Researcher: The target is a Paenibacillus HAD superfamily hydrolase, with this sequence: MTNPEMWDLIKQQYSLAPSVEEIIDYQLNAKIKHLQDIEIFPIRGIPELIDELKIRKIPIAVASSSPRRFIEEVLSKFIITHEFNCIVSGEEVPKGKPAPDVYIEAAKQLNVNPSKCIVLEDSRNGIAAAKAAGMRCIGYVNANSGNQDLSSADFIIQSIDEILTKDLISENGG

The starting binder is a nanobody, numbered sequentially along its chain: EVQLVESGGGVVQPGGSLRLSCVASRISVSDYATAWYRQTPGNQRDWLATITISGRTNYADSVKGRFTVSRDNAKNTVYLQMNSLRPEDTALYYCRDAFRNYWGQGTLVTVSS

Structure prediction before any mutation:
Amino acid sequence: MTNPEMWDLIKQQYSLAPSVEEIIDYQLNAKIKHLQDIEIFPIRGIPELIDELKIRKIPIAVASSSPRRFIEEVLSKFIITHEFNCIVSGEEVPKGKPAPDVYIEAAKQLNVNPSKCIVLEDSRNGIAAAKAAGMRCIGYVNANSGNQDLSSADFIIQSIDEILTKDLISENGG
Amino acid sequence: EVQLVESGGGVVQPGGSLRLSCVASRISVSDYATAWYRQTPGNQRDWLATITISGRTNYADSVKGRFTVSRDNAKNTVYLQMNSLRPEDTALYYCRDAFRNYWGQGTLVTVSS
């Protein structure tokens, strides 16, 4: 199994809220060809990001277009299911991305204001959904997502570790 | 190849204690989250506890307060300390990390008077 095939199967997305009850929306968007394949890994930097957010007591969520069972299987495979305060599947909301429904529902379940959320996204439609929800959005350049137009994101990163090293989850003044 | 091997099971009376070990080879236990599971005959494996790469822990409600997961990086081992054991804790116990996608043989814990 080649690395490109593994990367095509998995997309991971986060949203962060920098203030009281900060929220991360996490979206995994996977085109499944071989999800059951043995040596798939989370996107580099994701486990470290989750650890830091939990240490800072920032609420995090997954908001994904995928069916709930698929989301839960992926999270279980990476042993991160119980890190998330909530999981929202696109099947559970009226309209999918680029509509904001999944992100608005995630913010509602976390009991926080959407304007205080930060979303990590690797797709044009996902960024549009985050912006339509009134959230800040970090666009992640993911080789496995194809050539996505990330220009509507508030920040664009090449690797997940930039979120912490560039302090993208800190509030400016709050 | 990469292996996680469970040990430390045995027979114990209700209220007793056991410590299970999950020894890793060819990978470091600090590089991946490790979780403990158990399975009774005819049932699916139930998640019990996780220790993350930074050492944070999460527990299933059924074992919170009684079970403690810990890690010793020098011995490349993750432990599950089981206290106040009950007959319903009788099961085959497994560890798994985020790197591998298969189950080992497990270690049997029997709680009986």

How does it sit?

Modeller: Structures and binding outcomes here are all computed, not measured. Binder residues A33 and A35 in CDR1, T50 in CDR2, and R96 and A98 in CDR3 gather around target I79. CDR2 also reaches target D51 and E83, CDR3 meets target F41 and K77, and the binder's framework W47 rests against target H82.

Researcher: Would you keep the binder mutation F99G or drop it?

Modeller: Keep it; predicted binding improves, making this the incumbent. The CDR3 phenylalanine lies against target F41, whereas glycine forms backbone-to-backbone hydrogen bonds with target I40 and K77. Binder Y32 and R100 take over touching F41, and R100 adds a backbone hydrogen bond to K77. Glycine probably lets the loop settle closer.

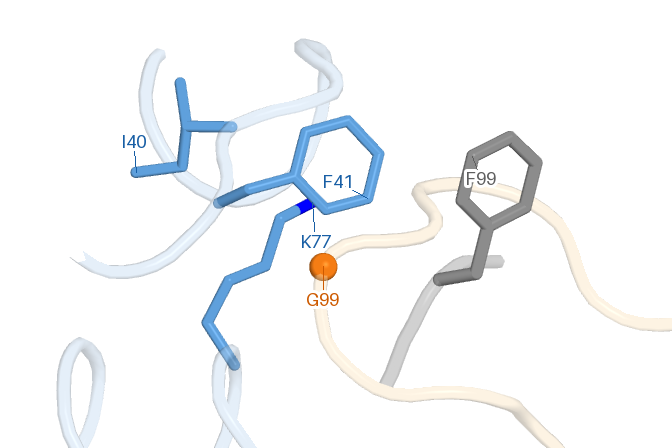
F99G beside target I40, F41 and K77, with the old side chain gray, the new residue orange and target residues blue. Dashes in these pictures mark polar contacts in a single prediction; the text counts only contacts that most of the models share.

Researcher: Is the R96G version a better binder than the incumbent?

Modeller: No, it is predicted to be far poorer. This CDR3 arginine hydrogen-bonds to the backbone of target S76 and K77 and leans on I79. With glycine, no reliable binding arrangement emerges, suggesting that the long side chain is an anchor.

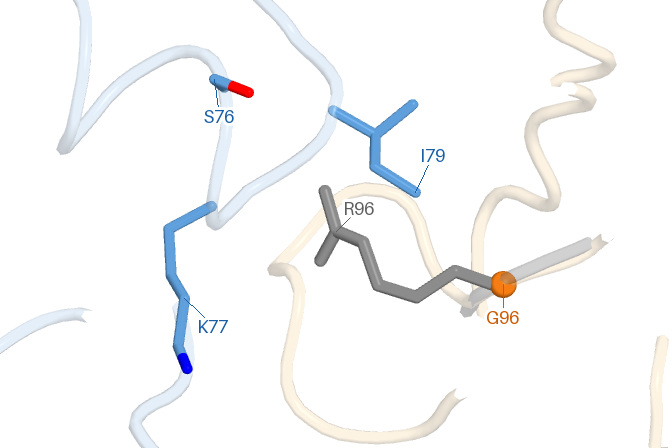
R96G laid onto the earlier pose, near target S76, K77 and I79.

Researcher: Would G99H make binding worse or better?

Modeller: Worse, by prediction. Histidine touches target F41 but gives up glycine's backbone bonds to I40 and K77. Binder Y32 and R100 also lose the contacts they gained with glycine.

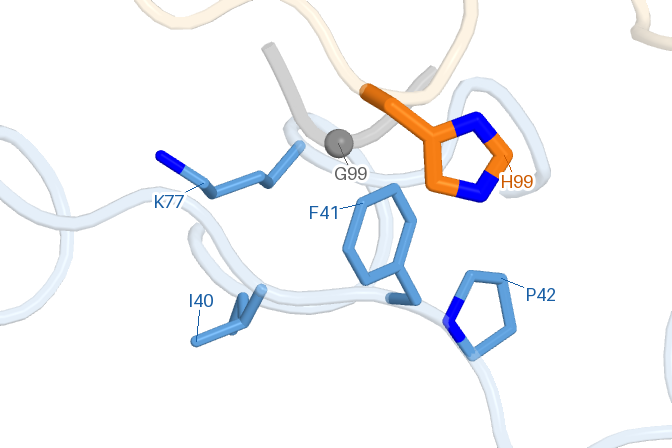
G99H with target I40, F41, P42 and K77.

Researcher: Would you keep T52L or drop it?

Modeller: Drop it; modelled binding suffers. The CDR2 threonine hydrogen-bonds to target D51, while leucine, lacking a hydroxyl, rests against E83. Binder N58 gains a bond to the target's H82 backbone, but binder R56 loses its packing against D51. A greasy side chain may suit this acidic patch poorly.

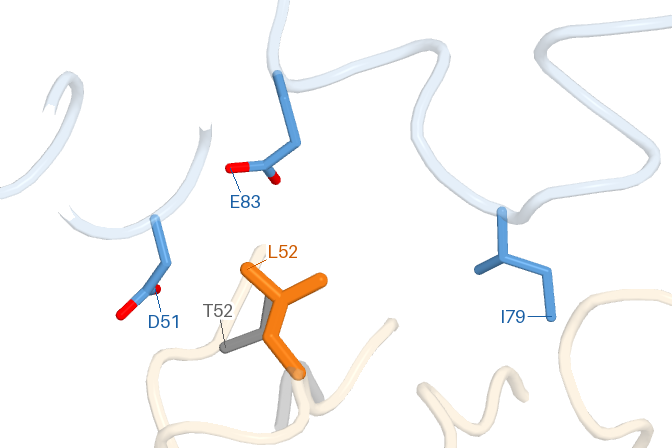
T52L with target D51, I79 and E83.

Researcher: Does R56S give a better binder than the incumbent?

Modeller: No, a much poorer one is expected. The CDR2 arginine forms salt bridges with target D51 and E83 and lies against K54. Serine is short and uncharged, and the variant finds no dependable placement, plausibly because those bridges are gone.

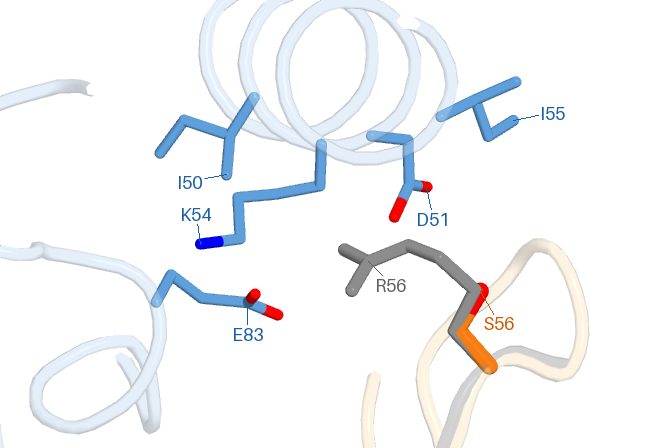
R56S laid onto the earlier pose, near target D51, K54 and E83.

Researcher: Hypothetically, would G99A weaken binding or strengthen it?

Modeller: Weaken it, the predictions say. Alanine only grazes target F41, and the backbone bonds to I40 and K77 disappear. Binder Y32 and R100 leave F41, and R100 loses its K77 bond. Even a methyl group seems to disturb this loop.

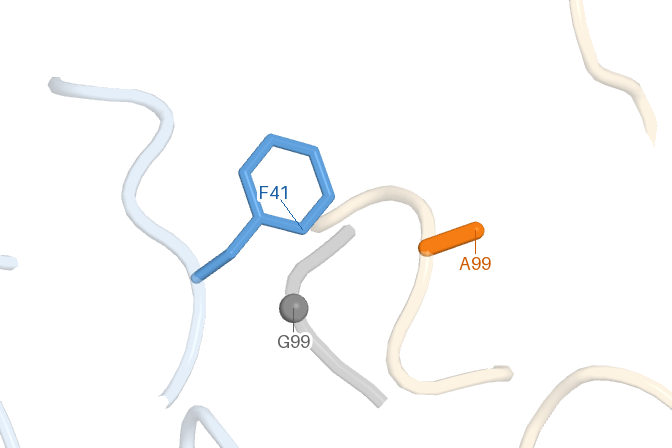
G99A near target F41, with the old binder laid onto the new pose.

Researcher: Should T50S stay or go?

Modeller: Stay; computed binding improves, so it joins F99G in the incumbent. This CDR2 threonine presses on target I79, which serine hardly reaches, while binder N58 gains contact with target H82. Removing the methyl may let CDR2 settle differently, though the contacts don't fully explain the gain.

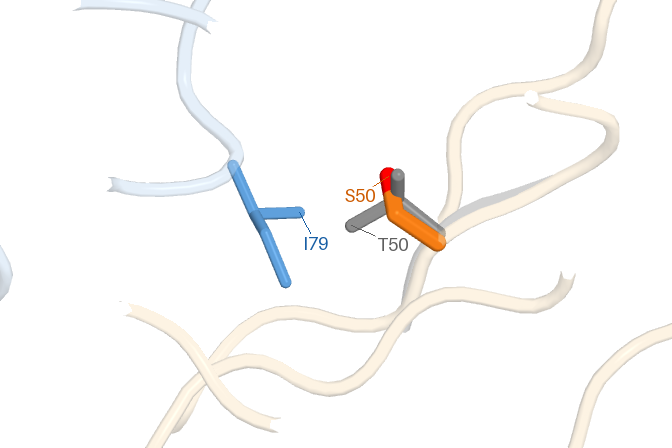
T50S beside target I79.

Researcher: Is the T52H version better than this incumbent?

Modeller: No, they're predicted to be on par, so threonine stays. Histidine trades the hydrogen bond to target D51 for one to E83, and touches both I79 and E83. One polar contact apparently substitutes for another.

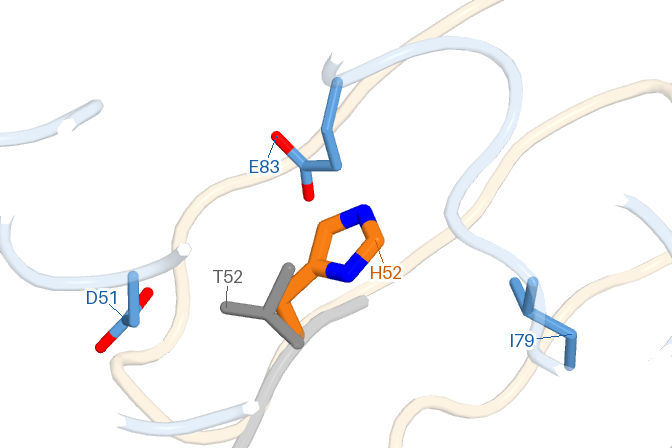
T52H with target D51, I79 and E83.

Researcher: Would A98I make binding worse or better?

Modeller: Far worse, as modelled. The CDR3 alanine nestles against target F78 and I79, and with isoleucine there is no convincing complex. The space is probably too tight for a branched side chain, however hydrophobic.

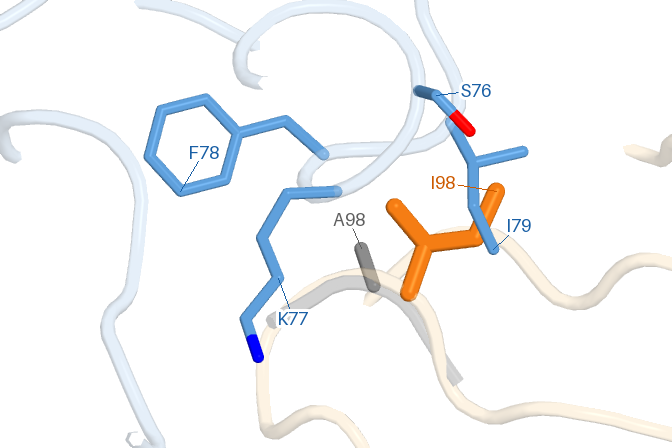
A98I laid onto the earlier pose, near target S76, K77, F78 and I79.

Researcher: Keep T52P or drop it?

Modeller: Drop it; predicted binding suffers. Threonine's bond to target D51 goes, and proline makes no lasting target contact. It cannot donate a hydrogen bond and may also constrain CDR2 awkwardly.

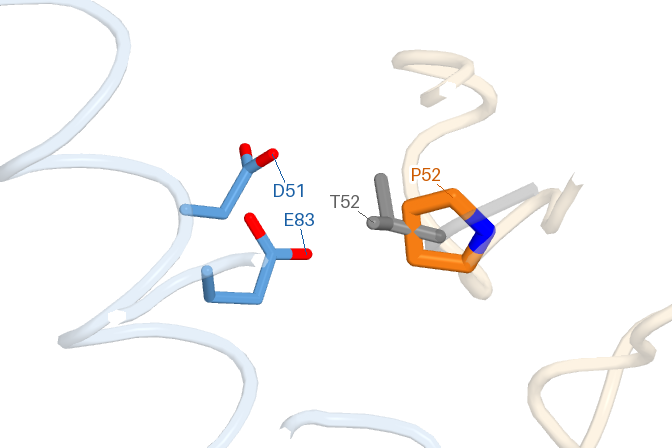
T52P with target D51 and E83.

Researcher: Does G99Y bind better than the incumbent?

Modeller: No, it is expected to bind less well. Tyrosine hydrogen-bonds to target E39 and lies against F41. That apparently cannot repay losing glycine's backbone bonds, the contacts of binder Y32 and R100 with F41, and R100's bond to target K77.

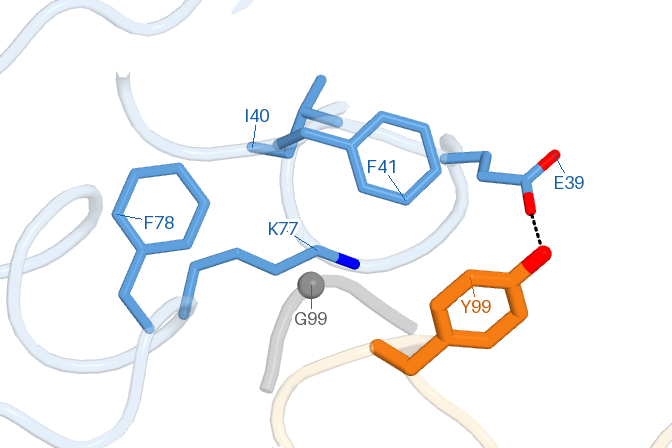
G99Y with target E39, I40, F41, K77 and F78.

Researcher: Would restoring phenylalanine with G99F now hurt or help?

Modeller: It hurts predicted binding greatly. The ring returns to target F41 at the expense of the backbone bonds to I40 and K77. Binder Y32 loses F41, binder R100 its bond to K77, and binder N101 a bond to the target's D37 backbone.

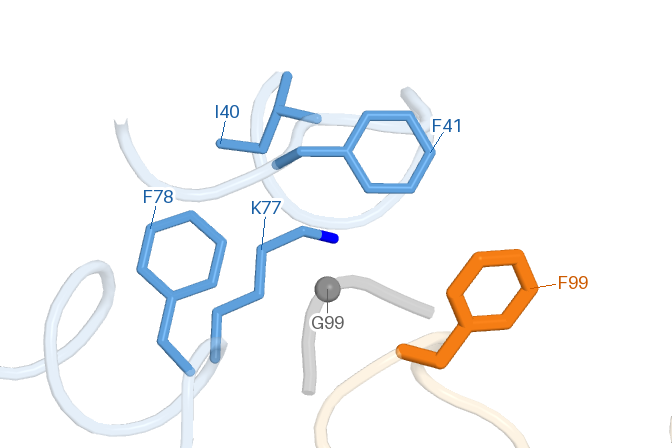
G99F with target I40, F41, K77 and F78.

Researcher: This round's mutation is D97R. Would you keep it?

Modeller: Yes; modelled binding improves, and the incumbent now carries it alongside F99G and T50S. The CDR3 aspartate only brushes target I79, whereas arginine forms a salt bridge with target E39. Binder N101 gains contact with target Q36 and K77, hydrogen-bonding to the latter. In exchange, binder R100 loses its own E39 bridge, and it and Y32 leave target F41. Replacing a negative charge with a positive one near E39 plausibly tips the balance.

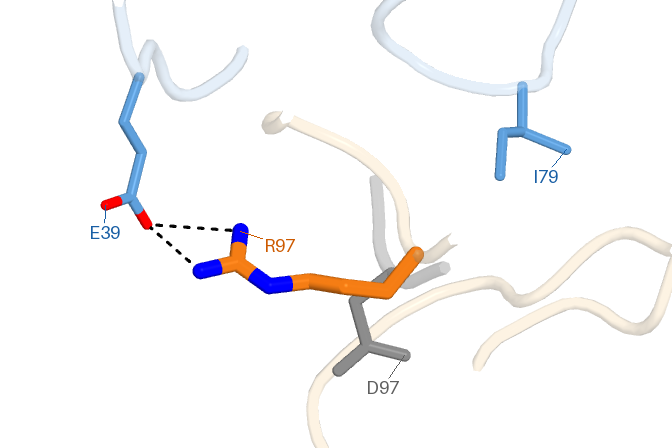
D97R with target E39 and I79.

Researcher: Is the A35W version the better binder?

Modeller: No, it is predicted to be far poorer. The CDR1 alanine sits against target I79, and the tryptophan variant has no trustworthy docked position. Its large ring probably crowds the cluster around I79.

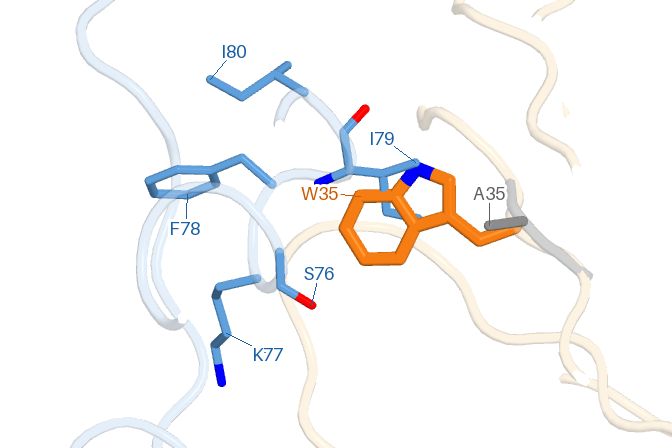
A35W laid onto the earlier pose, near target S76 through I80.

Researcher: Would G99L make binding worse or better?

Modeller: Worse, by prediction. Leucine contacts target F41 and F78 and retains the backbone bond to K77, but loses the one to I40. Binder R96 and N101 also lose their hydrogen bonds to K77, so the added packing seems to cost polar contacts.

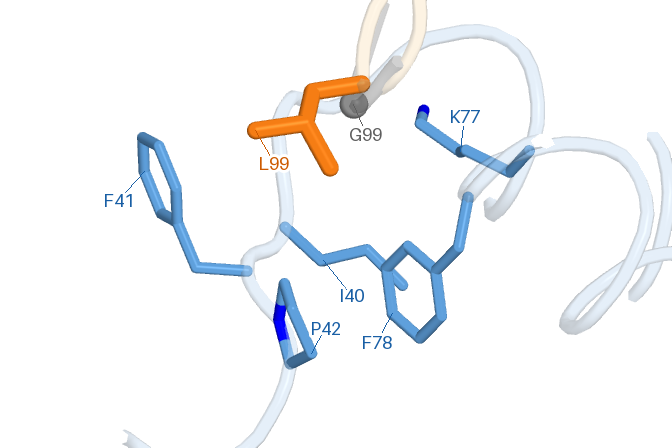
G99L with target I40, F41, P42, K77 and F78.

Researcher: Which design is best overall?

Modeller: The one carrying T50S, D97R and F99G. It is predicted to bind far better than the start, with a confidently modelled interface.

Its sequence is: EVQLVESGGGVVQPGGSLRLSCVASRISVSDYATAWYRQTPGNQRDWLASITISGRTNYADSVKGRFTVSRDNAKNTVYLQMNSLRPEDTALYYCRRAGRNYWGQGTLVTVSS

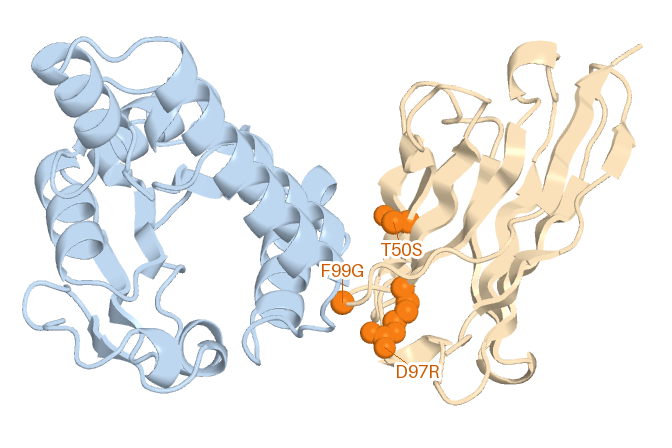
The whole final complex, with the target pale blue, the binder pale orange, and the changes T50S, D97R and F99G as orange spheres.

Researcher: What does this target want from a binder?

Modeller: The predictions favor small binder side chains around target I79: alanine at 35 and 98, and serine at 50. They favor arginine at binder 56 for target D51 and E83, at 96 for the target's S76 and K77 backbone, and at 97 for target E39. At binder 99, glycine pairs with the target's backbone and beats every alternative tried. At binder 52, polar threonine or histidine fares better than leucine or proline, although T52's bond to D51 isn't evident in the final complex. The changes to avoid most are stripping the binder's R56 or R96 and adding bulk at 35, 98 or 99.